# Mutating a minibinder against a Bacillus DUF1878 family protein

Target, a DUF1878 family protein from Bacillus: METIEKRIERLEYYQKLMLELVDLESWPLHHLVMKRKLSEEEVEELFYLCEELTVEYKNQKAEGFVGFTPLLQDFIGRLNEKLSPLETIEALHKEQLYQPLMLILKHTIIEQHSKSS

Starting binder: MSIIKKAIRALRALLRKVGRFLRKIVIAVQKFLKKSGLFSDEEIDEIANKLSKFANSIYKSFRRIVKKLIKKLKKKLEEEEEEE

Predicted structure:
Amino acid sequence: METIEKRIERLEYYQKLMLELVDLESWPLHHLVMKRKLSEEEVEELFYLCEELTVEYKNQKAEGFVGFTPLLQDFIGRLNEKLSPLETIEALHKEQLYQPLMLILKHTIIEQHSKSS
Amino acid sequence: MSIIKKAIRALRALLRKVGRFLRKIVIAVQKFLKKSGLFSDEEIDEIANKLSKFANSIYKSFRRIVKKLIKKLKKKLEEEEEEE
């Protein structure tokens, strides 16, 4: 009969084998989740935040807003503390998740950096 | 679902609601300033940036308190499960 510890060891070995077969460069969000040890719940919260901000971006765009600093600041402030904002934006964008939002967040970061200099 | 698990879920929902509420306040100020016609888009964005940073400070303080409560509740949940 397999113990819980032996089952975990077997699954960890299978995970290692699967990671050797996967091109992690193509999956930077998946890699980030594993590297930062996010739980499934923490990933769901990240997607919930991105969904909420995507809706708000579309609403503000329709109302003629051209600056989206409140969306960027909300993302930065509410993002899981394990995650860096820029790294997370790049990972989501490269996996083609929430692209309209990720593009405007990245643009807003660049714009703010230009103003500071 | 245990009472402890329900409490944890409620605390997470509260944190989301606080974050959403603070964002709605900042957006309401943006809309008011834009409708007034007294400020350029750049000025509105600068004001919104400062207000957003202040809102983030409030949110992060609240999140710290909520995370401490969740940590205590998770510890009690683990003790409850071990006693069975």

All structures and binding outcomes here were computed, not measured.

## S to N at position 52

Binder S52, in helix 2, sat against target P70 and Q73. The modelled mutant was seemingly a weaker binder. N52 hydrogen-bonded to the P70 backbone and reached D74, but it and binder K53 both left Q73, perhaps because the larger amide fitted poorly.

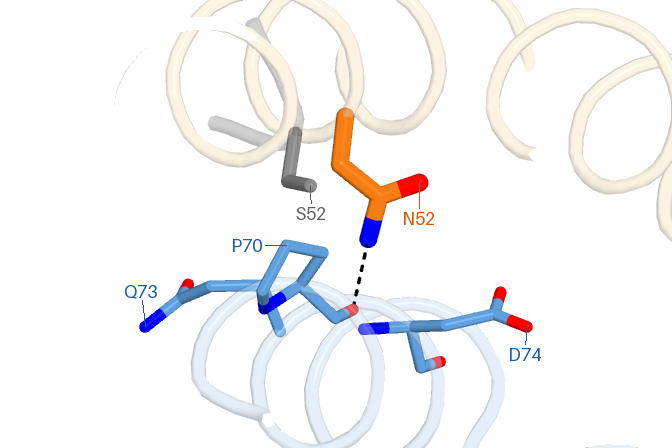
S to N at position 52 near target P70, Q73 and D74, with the old side chain gray, the new one orange and target residues blue. These views use one predicted model apiece and draw its polar contacts as dashes; a bond that most other predictions lack is treated as absent in the text.

## R to Y at position 23

Binder R23, in helix 1, touched target L53 and formed salt bridges with E52 and D74, close to the positive R78. With tyrosine there, predicted affinity held. Y23 lay against target E56, P70, L71 and D74 and hydrogen-bonded to Q60, possibly offsetting the lost salt bridges. The parent sequence was kept.

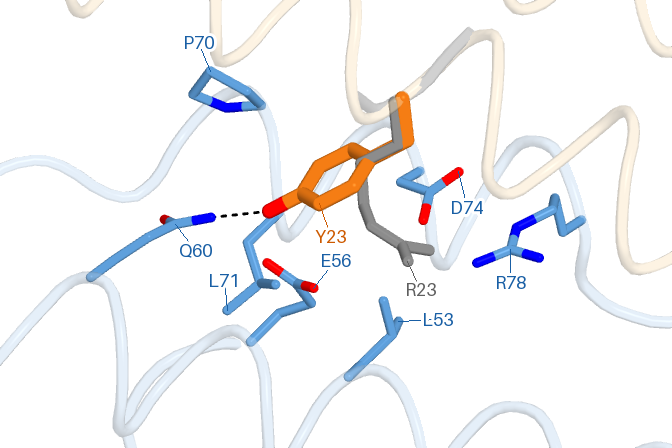
R to Y at position 23, with target E56, Q60, P70, L71 and D74.

## K to H at position 34 and R to T at position 63

Binder K34 contacted target F65 and the G64 backbone, while binder R63 bonded to the G77 and L79 backbones and paired with E81. The predicted outcome was a large decline in binding. H34 only grazed the target and T63 made no stable contact, so either shortened side chain could have been responsible.

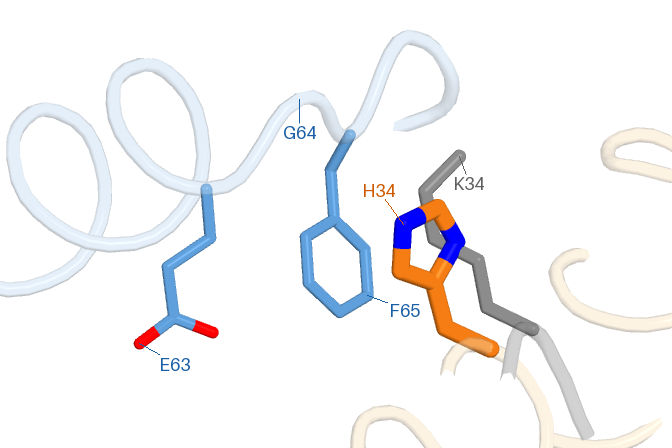
K to H at position 34, with target E63, G64 and F65.

## I to R at position 27 and K to R at position 31

In helix 1, binder I27 touched target E56, and binder K31 paired with target E63. The mutant was predicted to preserve affinity. R27 formed salt bridges with target E56 and D74, and R31 kept the one with E63. The extra pairs brought no net gain, perhaps because charges give up favorable hydration to form them.

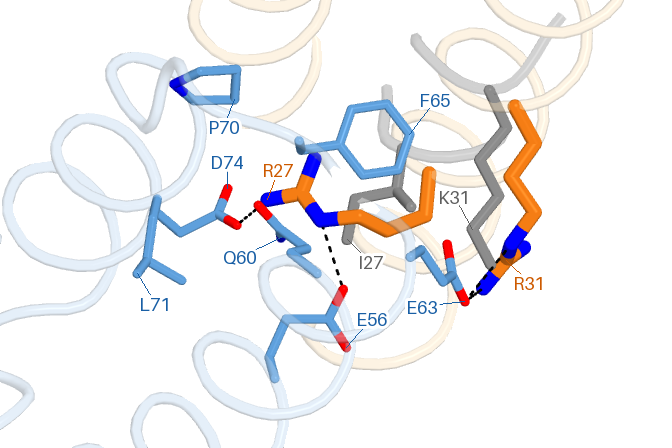
I to R at position 27 and K to R at position 31, with target E56, Q60, E63 and D74.

## I to W at position 27

Binder I27 had only target E56 as a partner. Predicted binding improved over the parent sequence. W27 spread across target E56, N59, Q60, E63 and F65, and its broad ring probably buried enough surface to outweigh binder R23 losing its salt bridge to target E52. This mutant became the parent sequence.

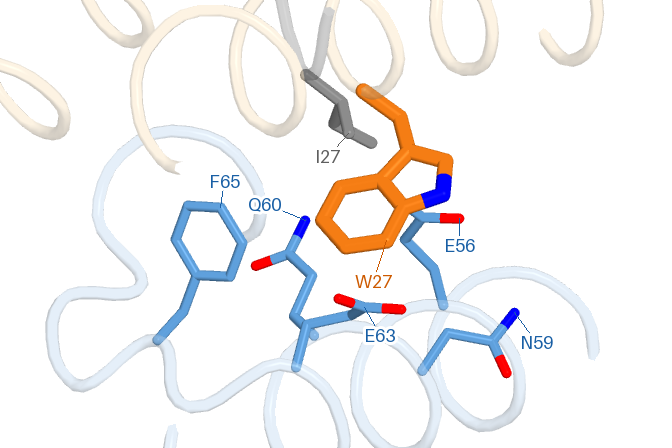
I to W at position 27, with target E56, N59, Q60, E63 and F65.

## D to S at position 41 and K to M at position 60

In helix 2, binder D41 rested on target V66 and binder K60 on target G77. The computed verdict was a badly impaired binder. M60 still touched G77, but S41 had no lasting contact, and binder D45 and R63 each lost a hydrogen bond to the target backbone. The helix may have been less well seated.

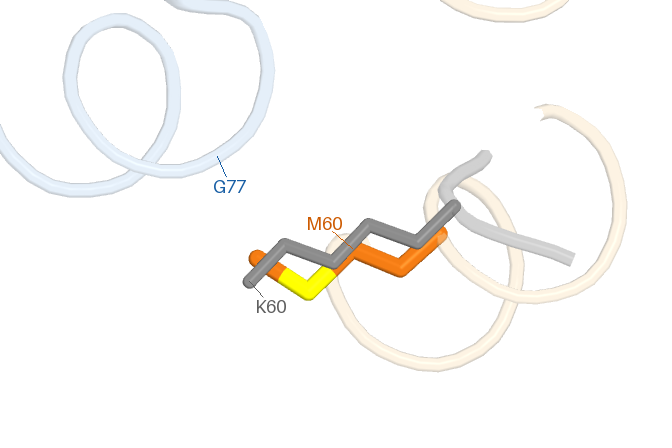
K to M at position 60, with target G77.

## K to E at position 31 and K to R at position 34

In this parent sequence, binder K31 brushed target F65 and binder K34 leaned on it. The mutant looked much weaker in the modelled complex. R34 hydrogen-bonded to the backbone of target E63, but E31 put a negative charge beside that same glutamate. Repulsion was a plausible cause, though neither mutation was tested alone.

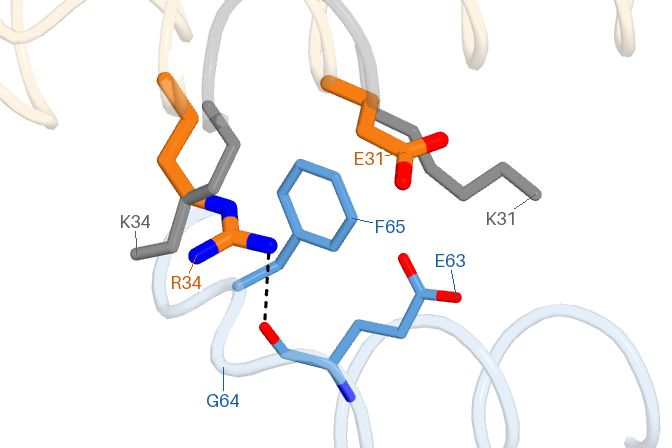
K to E at position 31 and K to R at position 34, with target E63, G64 and F65.

## Q to K at position 30

Binder Q30, in helix 1, lay against target F65. As a result of the mutation, predicted affinity fell sharply. K30 kept that contact and hydrogen-bonded to target Q60 and the G67 backbone, so the contacts did not explain the drop. Partly burying a charge may have been costly.

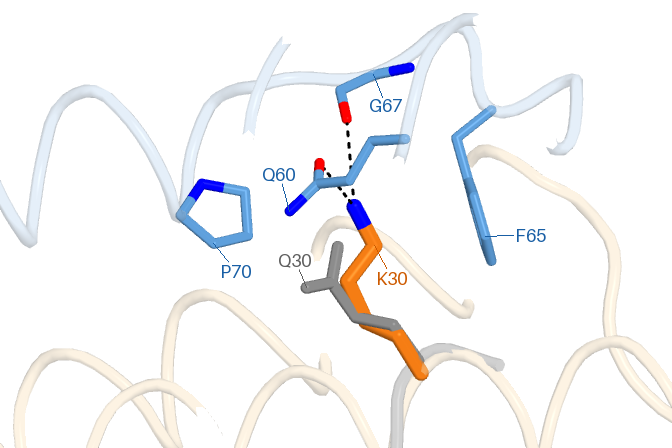
Q to K at position 30, with target Q60, F65 and G67.

## R to Y at position 16 and Y to F at position 59

Binder R16 paired with target E45 and touched Y48, while binder Y59 rested on target R78. The prediction was for essentially no change in binding. Y16 traded the salt bridge for hydrogen bonds to target E52 and the Y48 backbone. F59 stayed on R78, suggesting the hydroxyl was dispensable. Neither mutation was kept.

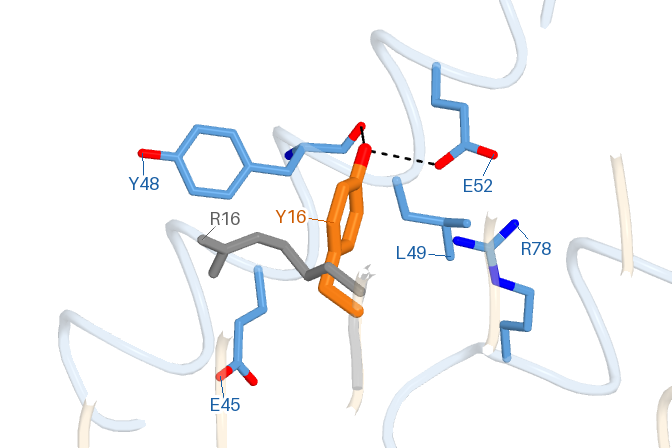
R to Y at position 16, with target E45, Y48 and E52.

## R to F at position 23 and N to T at position 49

Binder R23 now touched target E56, bonded to the P70 backbone and paired with D74. Binder N49 touched target T69. The mutant was predicted to enhance affinity and became the parent sequence.

F23 settled against target D74 and R78, and T49 stayed on T69. Binder W27 shifted from target N59, Q60 and E63 to P70, L71 and D74. The two rings may have complemented each other, since tyrosine at 23 had brought no gain before W27 was present, but T49 could also have contributed.

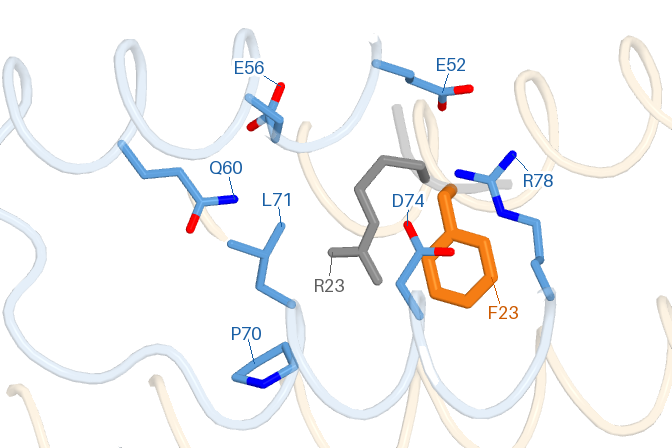
R to F at position 23, with target E56, P70, D74 and R78.

## K to H at position 31 and A to L at position 48

Binder K31 formed a salt bridge with target E63, and binder A48 sat on target P70. Predicted binding deteriorated greatly versus the parent sequence. H31 hardly reached E63. L48 stayed on P70, but binder D41 and D45 lost contacts with target V66 and G67. Lost charge pairing, crowding by leucine, or both could have been the cause.

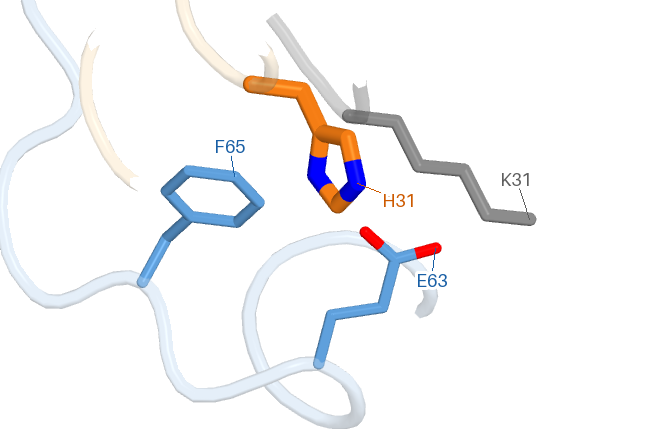
K to H at position 31, with target E63 and F65.

## K to R at position 53

Binder K53, in helix 2, touched target Q73. The computed verdict was an equivalent binder. R53 made the same contact, as might be expected of another long, positive side chain, and the parent sequence stayed.

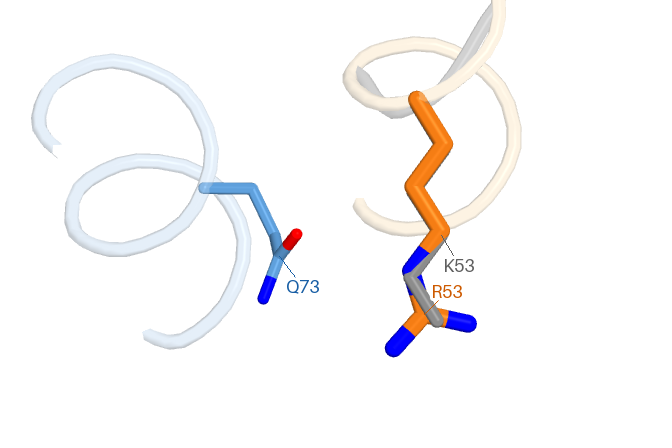
K to R at position 53, with target Q73.

## Y to Q at position 59

Binder Y59 lay against target R78. Modelled with the target, the mutant appeared a far weaker binder. Q59 scarcely touched target G77 and R78, and binder F23 also lost R78. Given that phenylalanine had been tolerated, an aromatic face against this arginine probably mattered.

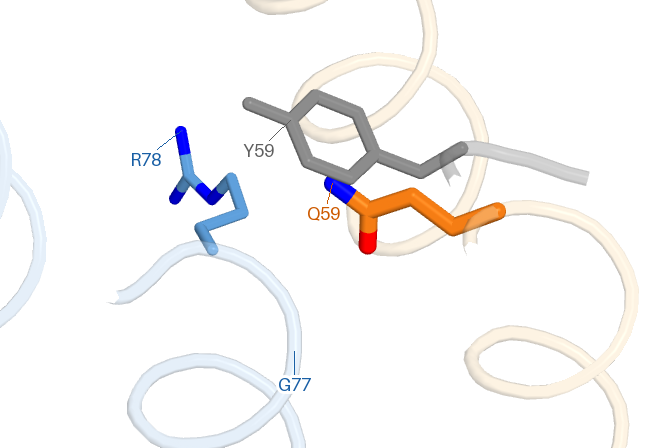
Y to Q at position 59, with target G77 and R78.

## A to K at position 48 and Y to K at position 59

Binder A48 and Y59 contacted target P70 and R78, respectively. With both replaced, predicted affinity decreased steeply. No reliable binding pose emerged, so new contacts could not be assigned. Lysine might have crowded P70 at one site or repelled R78 at the other.

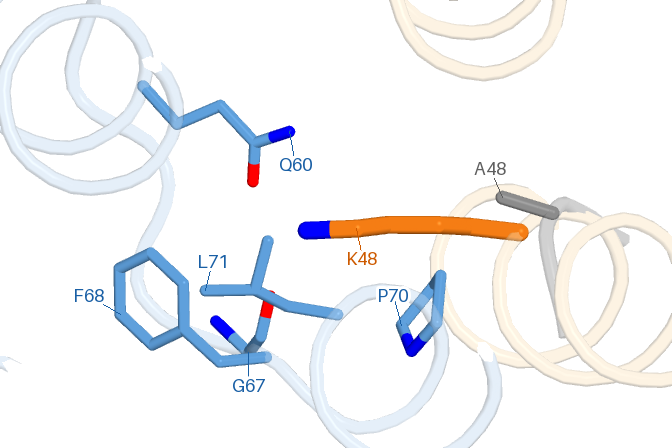
A to K at position 48, laid onto the parent sequence's pose, with target Q60, G67, F68, P70 and L71.

## R to Y at position 20 and T to I at position 49

Binder R20 touched target E52, and binder T49 touched target T69. The expected outcome was a large decline in binding. Both replacements kept those partners, but binder W27 lost target D74 and binder Q30 lost a hydrogen bond to target Q60. The interface seemed to have shifted, with neither mutation clearly to blame.

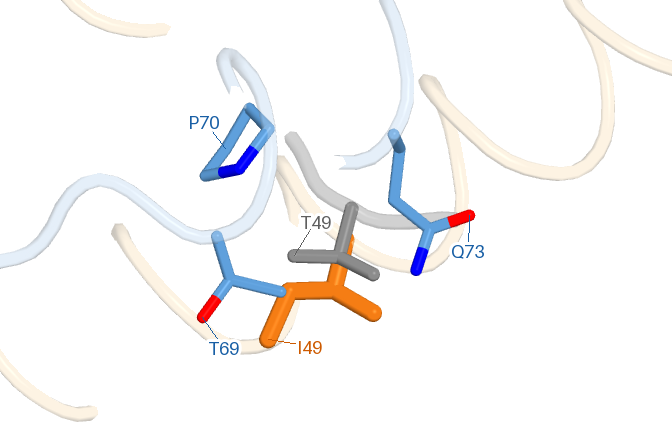
T to I at position 49, with target T69, P70 and Q73.

## I to N at position 44

Binder I44, in helix 2, only skimmed target F65. The mutation was predicted to lower affinity substantially. N44 had no consistent target contact, and neighboring binder D41 and D45 lost contacts along the target's V66 to F68 loop. The hydrophobic isoleucine may have supported the packing that positioned them.

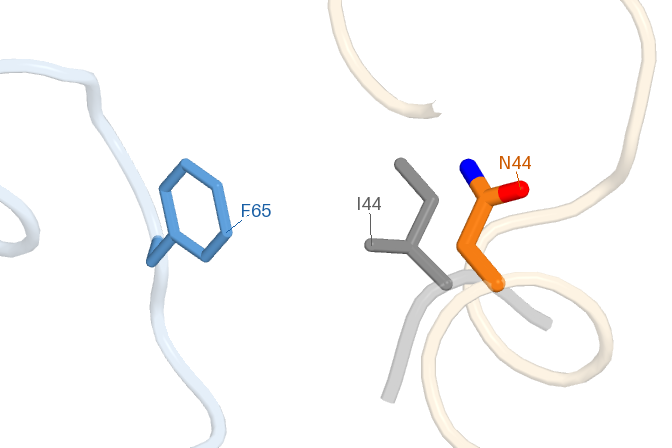
I to N at position 44, with target F65.

## The final binder and what the target wants

The best design carried R to F at position 23, I to W at position 27 and N to T at position 49. It was predicted to bind far better than the starting design, with a confidently modelled interface.

Final binder: MSIIKKAIRALRALLRKVGRFLFKIVWAVQKFLKKSGLFSDEEIDEIATKLSKFANSIYKSFRRIVKKLIKKLKKKLEEEEEEE

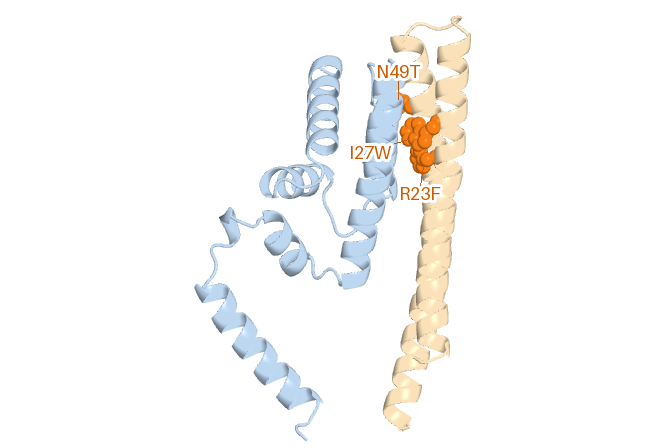
The whole final complex, with the target pale blue, the binder pale orange and side chains that differ from the start as orange spheres.

The predictions favored aromatic side chains on this acid-rich surface: binder W27 over target E56, P70, L71 and D74, F23 against D74 and R78, and tyrosine or phenylalanine at 59 against R78. Support was clearest at 27 and 59, where single mutations were tested.

Around those rings, the models favored keeping long, positive binder residues: K31 for target E63, K34 for the G64 backbone, and R63 for E81 and the L79 backbone. Binder D41 and D45 held the target's V66 to T69 stretch, with T49 beside T69 and small A48 and S52 against P70. Several of these preferences rested on paired mutations and were less certain.

The predictions argued against lysine at binder position 30, asparagine at 44 or 52, losing the ring at 59 and, more tentatively, an acid at 31 or bulk at 48. Extra salt bridges and hydrogen bonds did not by themselves ensure stronger predicted binding.